The target is a PRELI/MSF1 domain-containing protein from Tetrapoda.

Target sequence: MGVVLDVKNVYRYPFQEVVNSYLNKFSILNVPNVYLEEESWLDMKTRVMTLKSRCLTWAQYASLNEESVYRECKDNPNWTEFIQRGTISITGAGILNCVLETFAYTFLKQGVKKSISIMETILQERYGCPFS

Starting nanobody, numbered sequentially along the chain: QVQLVESGGGLVQAGGSLRLSCAASGSISSMNIMGWYRQAPGKQRELVAAINTEGIIKYADSVKGRFTISRDNAKNTVYLQMNSLKPGDTAVYYCNLLDFIGYELYAYWGQGTQVTVSS

Co-folded model of the target and the binder:
Amino acid sequence: MGVVLDVKNVYRYPFQEVVNSYLNKFSILNVPNVYLEEESWLDMKTRVMTLKSRCLTWAQYASLNEESVYRECKDNPNWTEFIQRGTISITGAGILNCVLETFAYTFLKQGVKKSISIMETILQERYGCPFS
Amino acid sequence: QVQLVESGGGLVQAGGSLRLSCAASGSISSMNIMGWYRQAPGKQRELVAAINTEGIIKYADSVKGRFTISRDNAKNTVYLQMNSLKPGDTAVYYCNLLDFIGYELYAYWGQGTQVTVSS
Repeated sequence: MGVVLDVKNVYRYPFQEVVNSYLNKFSILNVPNVYLEEESWLDMKTRVMTLKSRCLTWAQYASLNEESVYRECKDNPNWTEFIQRGTISITGAGILNCVLETFAYTFLKQGVKKSISIMETILQERYGCPFS
Repeated sequence: QVQLVESGGGLVQAGGSLRLSCAASGSISSMNIMGWYRQAPGKQRELVAAINTEGIIKYADSVKGRFTISRDNAKNTVYLQMNSLKPGDTAVYYCNLLDFIGYELYAYWGQGTQVTVSS
């Protein structure tokens, strides 16, 4: 079944600013030989953005999928919650499959931490100090 | 381009101890997994223990409590302390490096070192 990591983070910026920064994050990031398939849904009335993505680069060995939701916080319209489920399954590495799946949790966790850090940087550069 | 140099194998009596070392030379990313596998005659190569750069460890059930894996990240060297050795531990022990560069995975294997446990 693979390895699953569930993540929640709150960006202390309004929904629109977080959505704009998300789009900017991908325009800045250029990683050669990485192929991604992504679908997104944005509802400005309810202030929810849903994303599904999968990495095609390692398809011979692995499946990497992410599902994410950005949503305005109920208790604070100046804050945006981020919820993500990342999954990885290793099937094409032979005797290494078990080791790779065991350590995939650490890999997903590191990737999410880096992605959140990049978003925080973009938000601060574009919109200044976060709301308290 | 990466070379793995194993040492520490040999002949030991049951109940004894051995310490294996494996040093990786060459350019290695900061995201990697080092480990030990073993292969007895007529059997498939099997995991013994693995450790990543953050110190997360996986042991095979057959060696838990008897073997200890550790690493020195500055030297790119992995160690396997083998205590309470049994004749069933007799095998060629292989060092393994899984190096993650971008989204590519590179696997390297040492030449193997013989461990023989006599009764």

Every structure and binding effect described here is predicted by computation rather than measured.

## Trial 1: I56R

What does I56R do in the binder's CDR2?

Predicted affinity is about the same, and the starting design stays. The isoleucine rests against F103 on a target helix. Arginine brings a long, charged side chain to that spot, but the variant has no reliable pose, so what it touches is unknown.

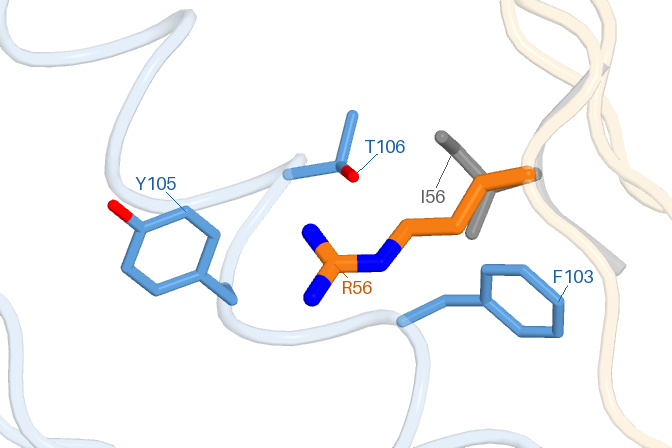
I56R is shown near target F103, Y105 and T106, with the old side chain gray, the new one orange and target residues blue. Dashes in these pictures mark polar contacts in a single prediction; the description keeps to bonds found in a majority of the models.

## Trial 2: G102F

What happens with G102F in CDR3?

The modelled interaction hardly changes, and the swap is not kept. Glycine only grazes target W58, while phenylalanine reaches L29 in a target loop. A ring suits a nonpolar neighbor like leucine, but this contact alone brings no clear benefit.

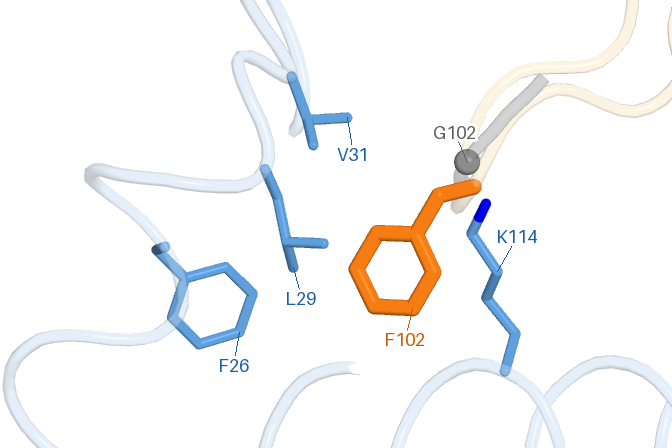
G102F is shown with target F26, L29, V31 and K114, the old binder laid onto the new pose.

## Trial 3: F100Y, G102F, Y106L

How do F100Y, G102F and Y106L fare together in CDR3?

Predicted affinity is higher, making this the best design so far. Binder Y100 keeps the phenylalanine's contact with target W58 and trades target L100 for F107. Binder F102 lies against target K25, F26 and L29, where glycine offered no side chain. Position 106 makes no steady contact before or after.

Elsewhere, binder I33 gains target F107, and binder Y103 gains target L36 and C55. Broader nonpolar packing may explain the result, though no single swap can take the credit.

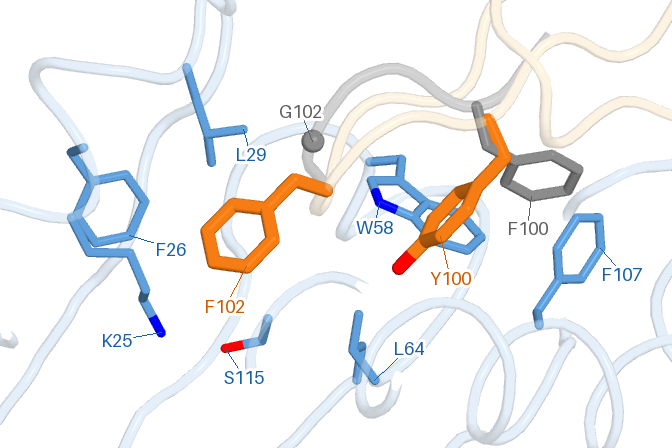
G102F and F100Y are shown with target K25, F26, L29, W58 and F107, the old binder laid onto the new pose.

## Trial 4: E54G

What is the effect of E54G in CDR2?

The modelled interaction gets weaker, so the trial 3 design stays. The glutamate hydrogen-bonds to Q110 on a target helix. Glycine cannot make that side-chain bond and may also loosen the loop. Either could account for the loss, but the variant's pose is too uncertain to tell.

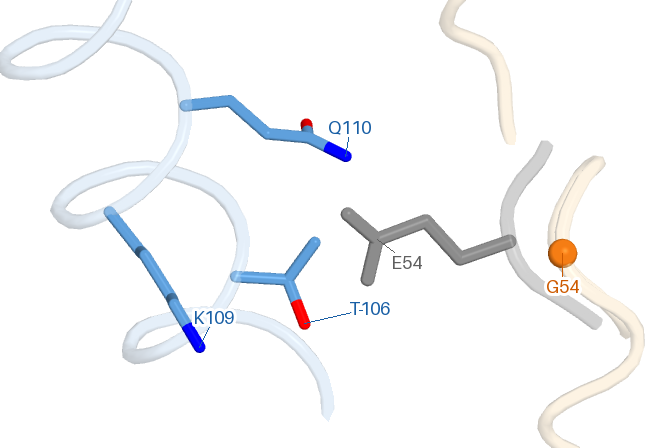
E54G is shown near target T106, K109 and Q110.

## Trial 5: I33R, Y100I, Y103N

What comes of I33R in CDR1 with Y100I and Y103N in CDR3?

Predicted affinity is far lower, and the swaps are dropped. Beforehand, binder I33 sits against target V99, F103 and F107, and binder Y100 against target W58 and F107. Binder Y103 touches target V34, L36, C55 and L64, hydrogen-bonds to E66 and makes a backbone hydrogen bond with W58.

No dependable pose emerges. Putting a charge on a nonpolar patch while removing two rings is plausibly costly, but the three effects cannot be separated.

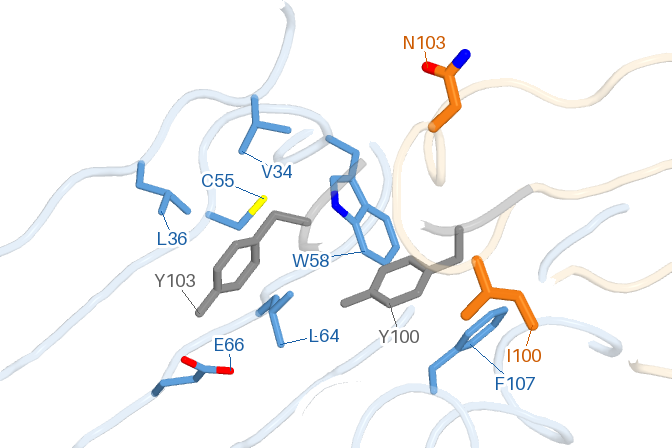
Y103N and Y100I are shown with target L36, W58, L64, E66 and F107, the variant laid onto the earlier design's pose.

## Trial 6: I56F, F102D, Y103M

How does the binder respond to I56F in CDR2 plus F102D and Y103M in CDR3?

The modelled interaction weakens, and none is kept. Phenylalanine replaces the isoleucine beside target F103. Aspartate puts a charge where a ring met target K25, F26 and L29, and methionine lacks the hydroxyl that tyrosine can offer target E66. The CDR3 changes look like poor chemical matches, although without a trustworthy pose this remains an inference.

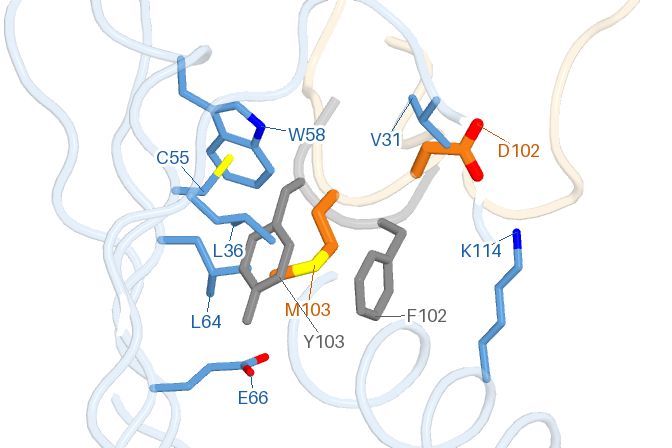
Y103M and F102D are shown near target V31, L36, W58, E66 and K114.

## Trial 7: F102M

What does F102M change in CDR3?

Predicted affinity stays about level, and phenylalanine remains. Methionine keeps target L29, gives up K25 and F26, and reaches I118. This part of the target seems to accept a flexible nonpolar chain about as well as a ring.

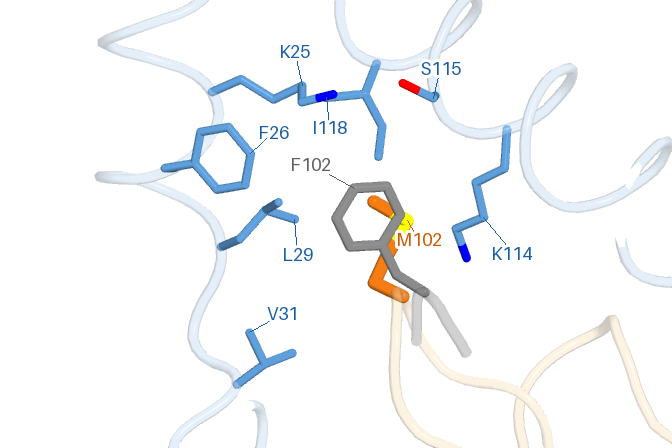
F102M is shown with target K25, F26, L29 and I118.

## Trial 8: I51R

Where does I51R in CDR2 leave the design?

The modelled interaction is essentially unchanged, and the swap is not adopted. Both isoleucine and arginine merely brush target F103, which probably explains why a charge is tolerated here. Binder Y103 loses its contact with target L36 at no evident cost.

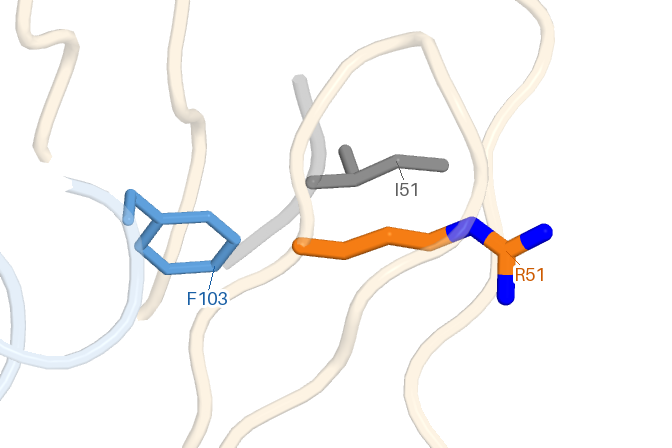
I51R is shown beside target F103.

## Trial 9: L105P

What follows from L105P in CDR3?

Predicted affinity is lower, so leucine stays. It nestles against target W58 and L100, a good nonpolar match. Proline has less reach and restricts the backbone, so it may spoil either that packing or the loop's shape. The variant cannot be placed reliably enough to say which.

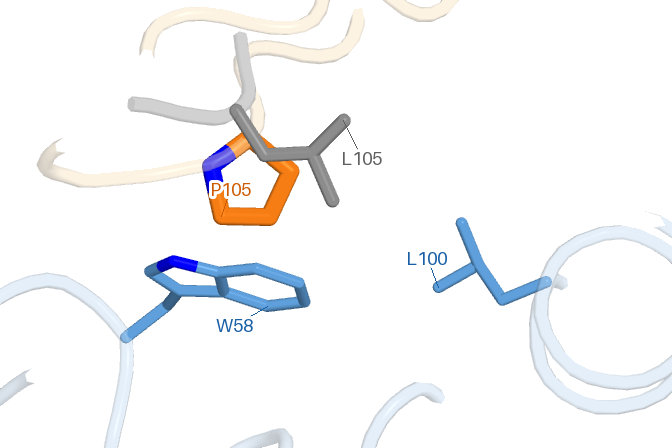
L105P is shown with target W58 and L100, the variant laid onto the earlier design's pose.

## Trial 10: I57T, F102G, L106Y

What happens when I57T in CDR2 joins F102G and L106Y in CDR3?

The modelled interaction gets weaker, and the trial 3 design stands. Neither binder I57 nor L106 has a steady target contact, whereas binder F102 meets target K25, F26 and L29. Losing that ring is the most direct explanation, but the new pose is uncertain and the other swaps could alter loop shape.

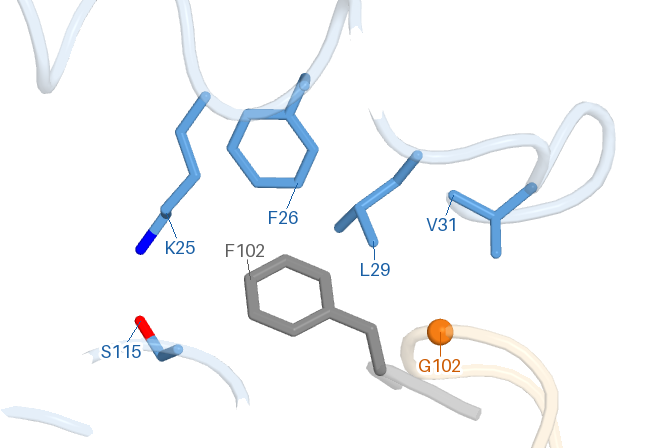
F102G is shown with target K25, F26 and L29, the variant laid onto the earlier design's pose.

## Trial 11: A50H, Y100L, I101F

How does A50H in CDR2 combine with Y100L and I101F in CDR3?

Predicted affinity is much lower, and all three are discarded. The small binder A50 lies against target V99 and F103, where histidine may not fit. Leucine removes the ring that met target W58 and F107, and phenylalanine adds bulk where binder I101 only skims target V31 and K114. With no reliable pose, crowding and lost packing both remain possible.

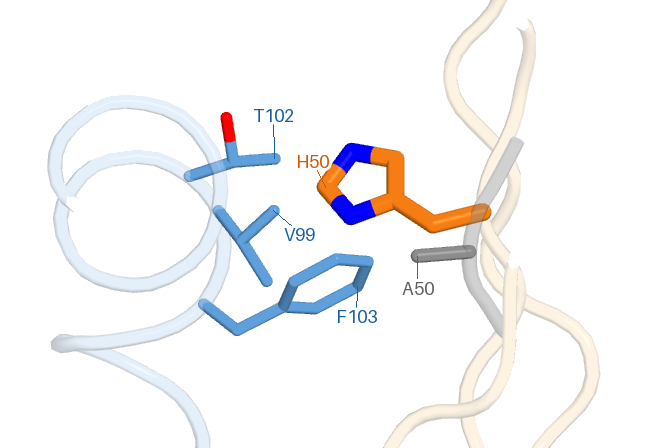
A50H is shown near target V99, T102 and F103.

## Trial 12: I33V

What difference does I33V make in CDR1?

The modelled interaction gets stronger, and this becomes the best design so far. Valine, one carbon smaller, keeps target F103 and F107 but lets go of V99. Binder Y103 also loses target C55. These losses do not explain the gain, though a smaller nonpolar side chain may sit more comfortably against the two target rings.

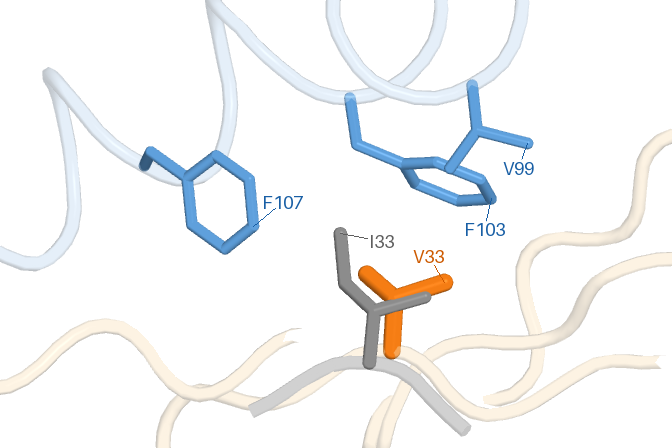
I33V is shown with target V99, F103 and F107.

## Trial 13: M31N, Y100F, F102G

What results from M31N in CDR1 alongside Y100F and F102G in CDR3?

Predicted affinity is lower, so the trial 12 design stays. Binder M31 leans on target Q110, while asparagine only grazes Q110 and F107. Binder F100 keeps target W58 and F107 and adds target L100. Glycine gives up the hold that binder F102 has by now on target L29, K114 and I118, and just brushes F107.

Binder Y103 and L105 pick up target C55 and Y61 respectively, while binder L47 loses target C98. Thinner packing at binder positions 31 and 102 may outweigh the gains.

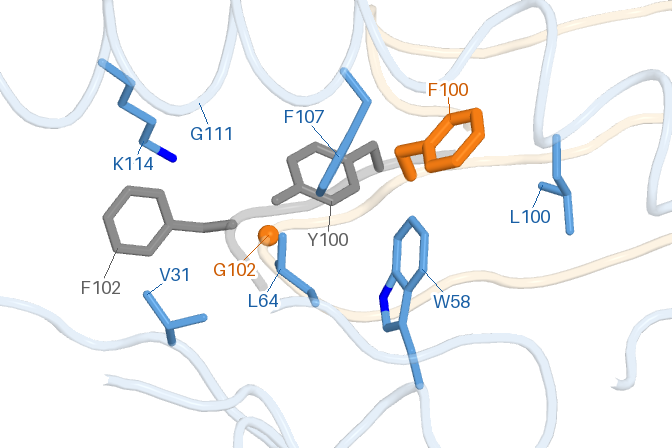
Y100F and F102G are shown with target W58, L100, F107 and K114.

## Trial 14: M31S, I56N, Y103N

What do M31S, I56N and Y103N do, with one swap in each CDR?

The modelled interaction becomes weaker, and they are left behind. Serine preserves the contact with target Q110, but binder N56 hardly reaches target F103. Binder N103 keeps only target L64, losing V34, L36 and the hydrogen bonds with W58 and E66. Binder Y100 gains target G111, and binder A50 loses target F103.

Asparagine seems too short to span the target's strands as tyrosine does. That is the likeliest cause, though the swap is not tested alone.

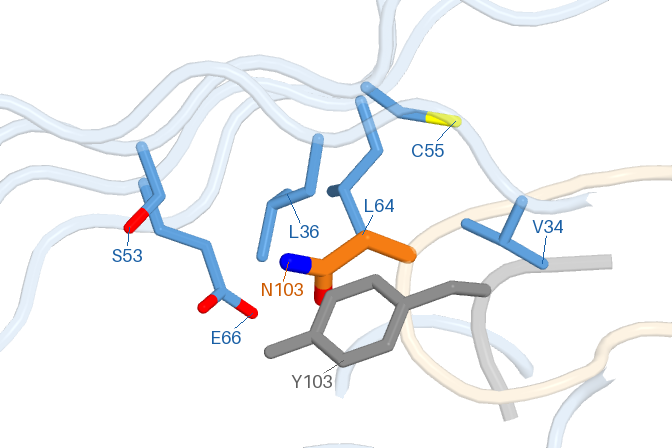
Y103N is shown with target V34, L36, L64 and E66.

## Trial 15: E104L

How does E104L play out in CDR3?

Predicted affinity barely moves, and the swap is not kept. Glutamate makes only glancing contact with target V31, N33 and V34. Leucine settles against target V34 and T57, and binder Y103 regains target C55. In this pose, the extra packing yields no clear advantage.

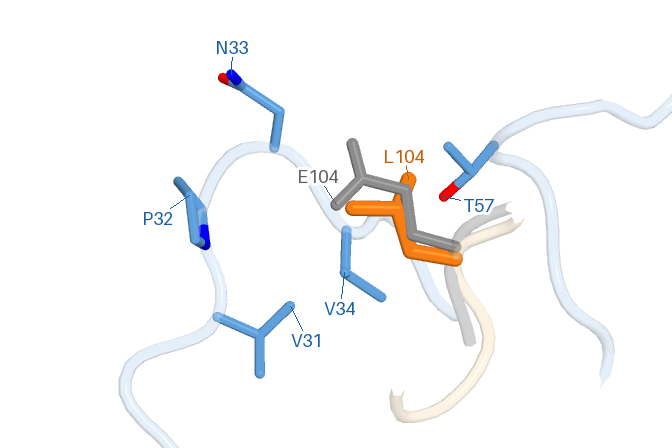
E104L is shown with target V31, N33, V34 and T57.

## Trial 16: N32I, I56Y

What happens with N32I in CDR1 and I56Y in CDR2?

Predicted affinity is higher, and the pair is carried into the best design so far. Binder N32 has no steady contact, but isoleucine lies along a target helix at T106, F107 and Q110. Tyrosine keeps position 56 against target F103.

Binder N52 gains a hydrogen bond to target T106, binder E54 a salt bridge with target K109, and binder K58 a contact with target F103. Binder M31 and F102 lose target Q110 and K114 respectively. Fuller coverage of the helix probably helps, but the two swaps' shares are unknown.

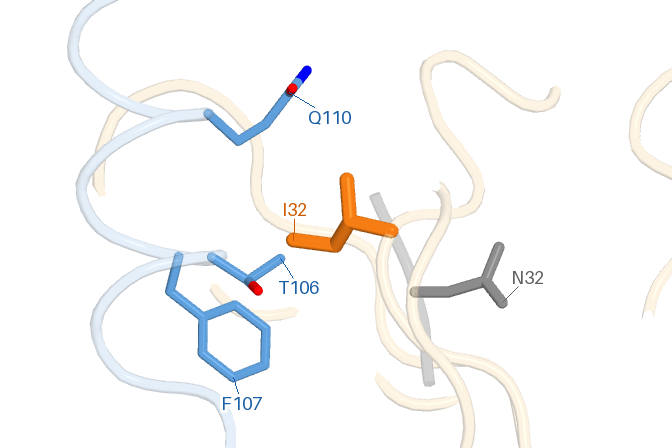
N32I is shown with target T106, F107 and Q110.

## Trial 17: E104L

What does E104L do in CDR3 with I32 and Y56 in place?

The modelled interaction gets much stronger, and the swap is kept. The binder shifts on the target. Where glutamate skimmed target N33 and V34, leucine now fits against F26, L36 and C55, a largely nonpolar patch that should suit it better than a charge.

Binder D99 gains a salt bridge with target K114, and binder N52 adds packing against target T106. Binder Y100 trades target W58 and G111 for I88, while binder A50 loses target F103. Since the same swap does little in trial 15, its value appears to depend on the other residues and the pose they allow.

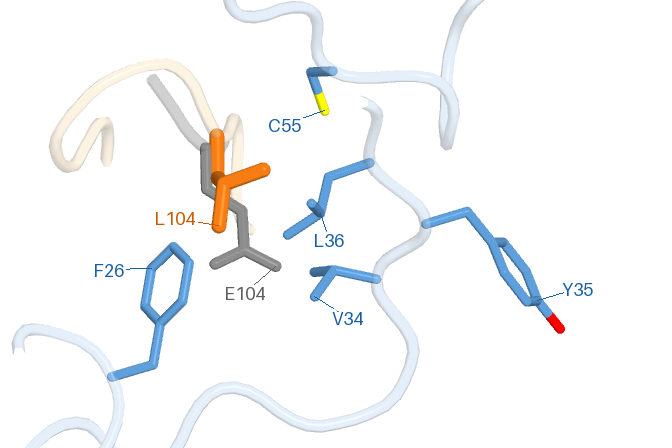
E104L is shown with target F26, V34, L36 and C55, the old binder laid onto the new pose.

## The final design

The trial 17 design is the best overall, with a confidently modelled interface and far higher predicted affinity than the start. It carries N32I, I33V, I56Y, F100Y, G102F, E104L and Y106L.

Final sequence: QVQLVESGGGLVQAGGSLRLSCAASGSISSMIVMGWYRQAPGKQRELVAAINTEGYIKYADSVKGRFTISRDNAKNTVYLQMNSLKPGDTAVYYCNLLDYIFYLLLAYWGQGTQVTVSS

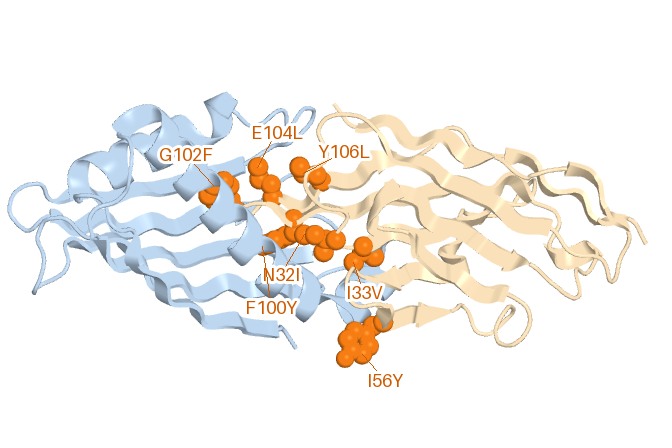
The final complex shows the target in pale blue, the binder in pale orange and the side chains that differ from the start as orange spheres.

## What does this target want from a binder?

The predictions favor nonpolar coverage of the target's helical surface around V99, F103 and F107. Binder I32 and the compact V33 supply it, alongside L47, K58 and L98. Framework Y37, R45 and W109 cover target I95.

In CDR3, they favor a ring at binder position 100, against target L64, I88, F107 and L108, and a large nonpolar residue at 102, near target L29 and I118. Tyrosine suits position 103, spanning the target's strands and hydrogen-bonding to E38 in the final pose. Leucine suits 104 when it can reach target F26, L36 and C55, and suits 105 against target W58 and L100. Polar support comes from binder N52 at target T106, and from binder S30 and D99 at target K114.

The predictions argue against glycine at binder position 54 and proline at 105. Evidence from combined swaps also cautions against arginine at 33, histidine at 50, glycine or aspartate at 102, and losing the rings at 100 or 103. Added contacts do not always raise predicted affinity, and a swap that is neutral in one design can be worth retrying in another.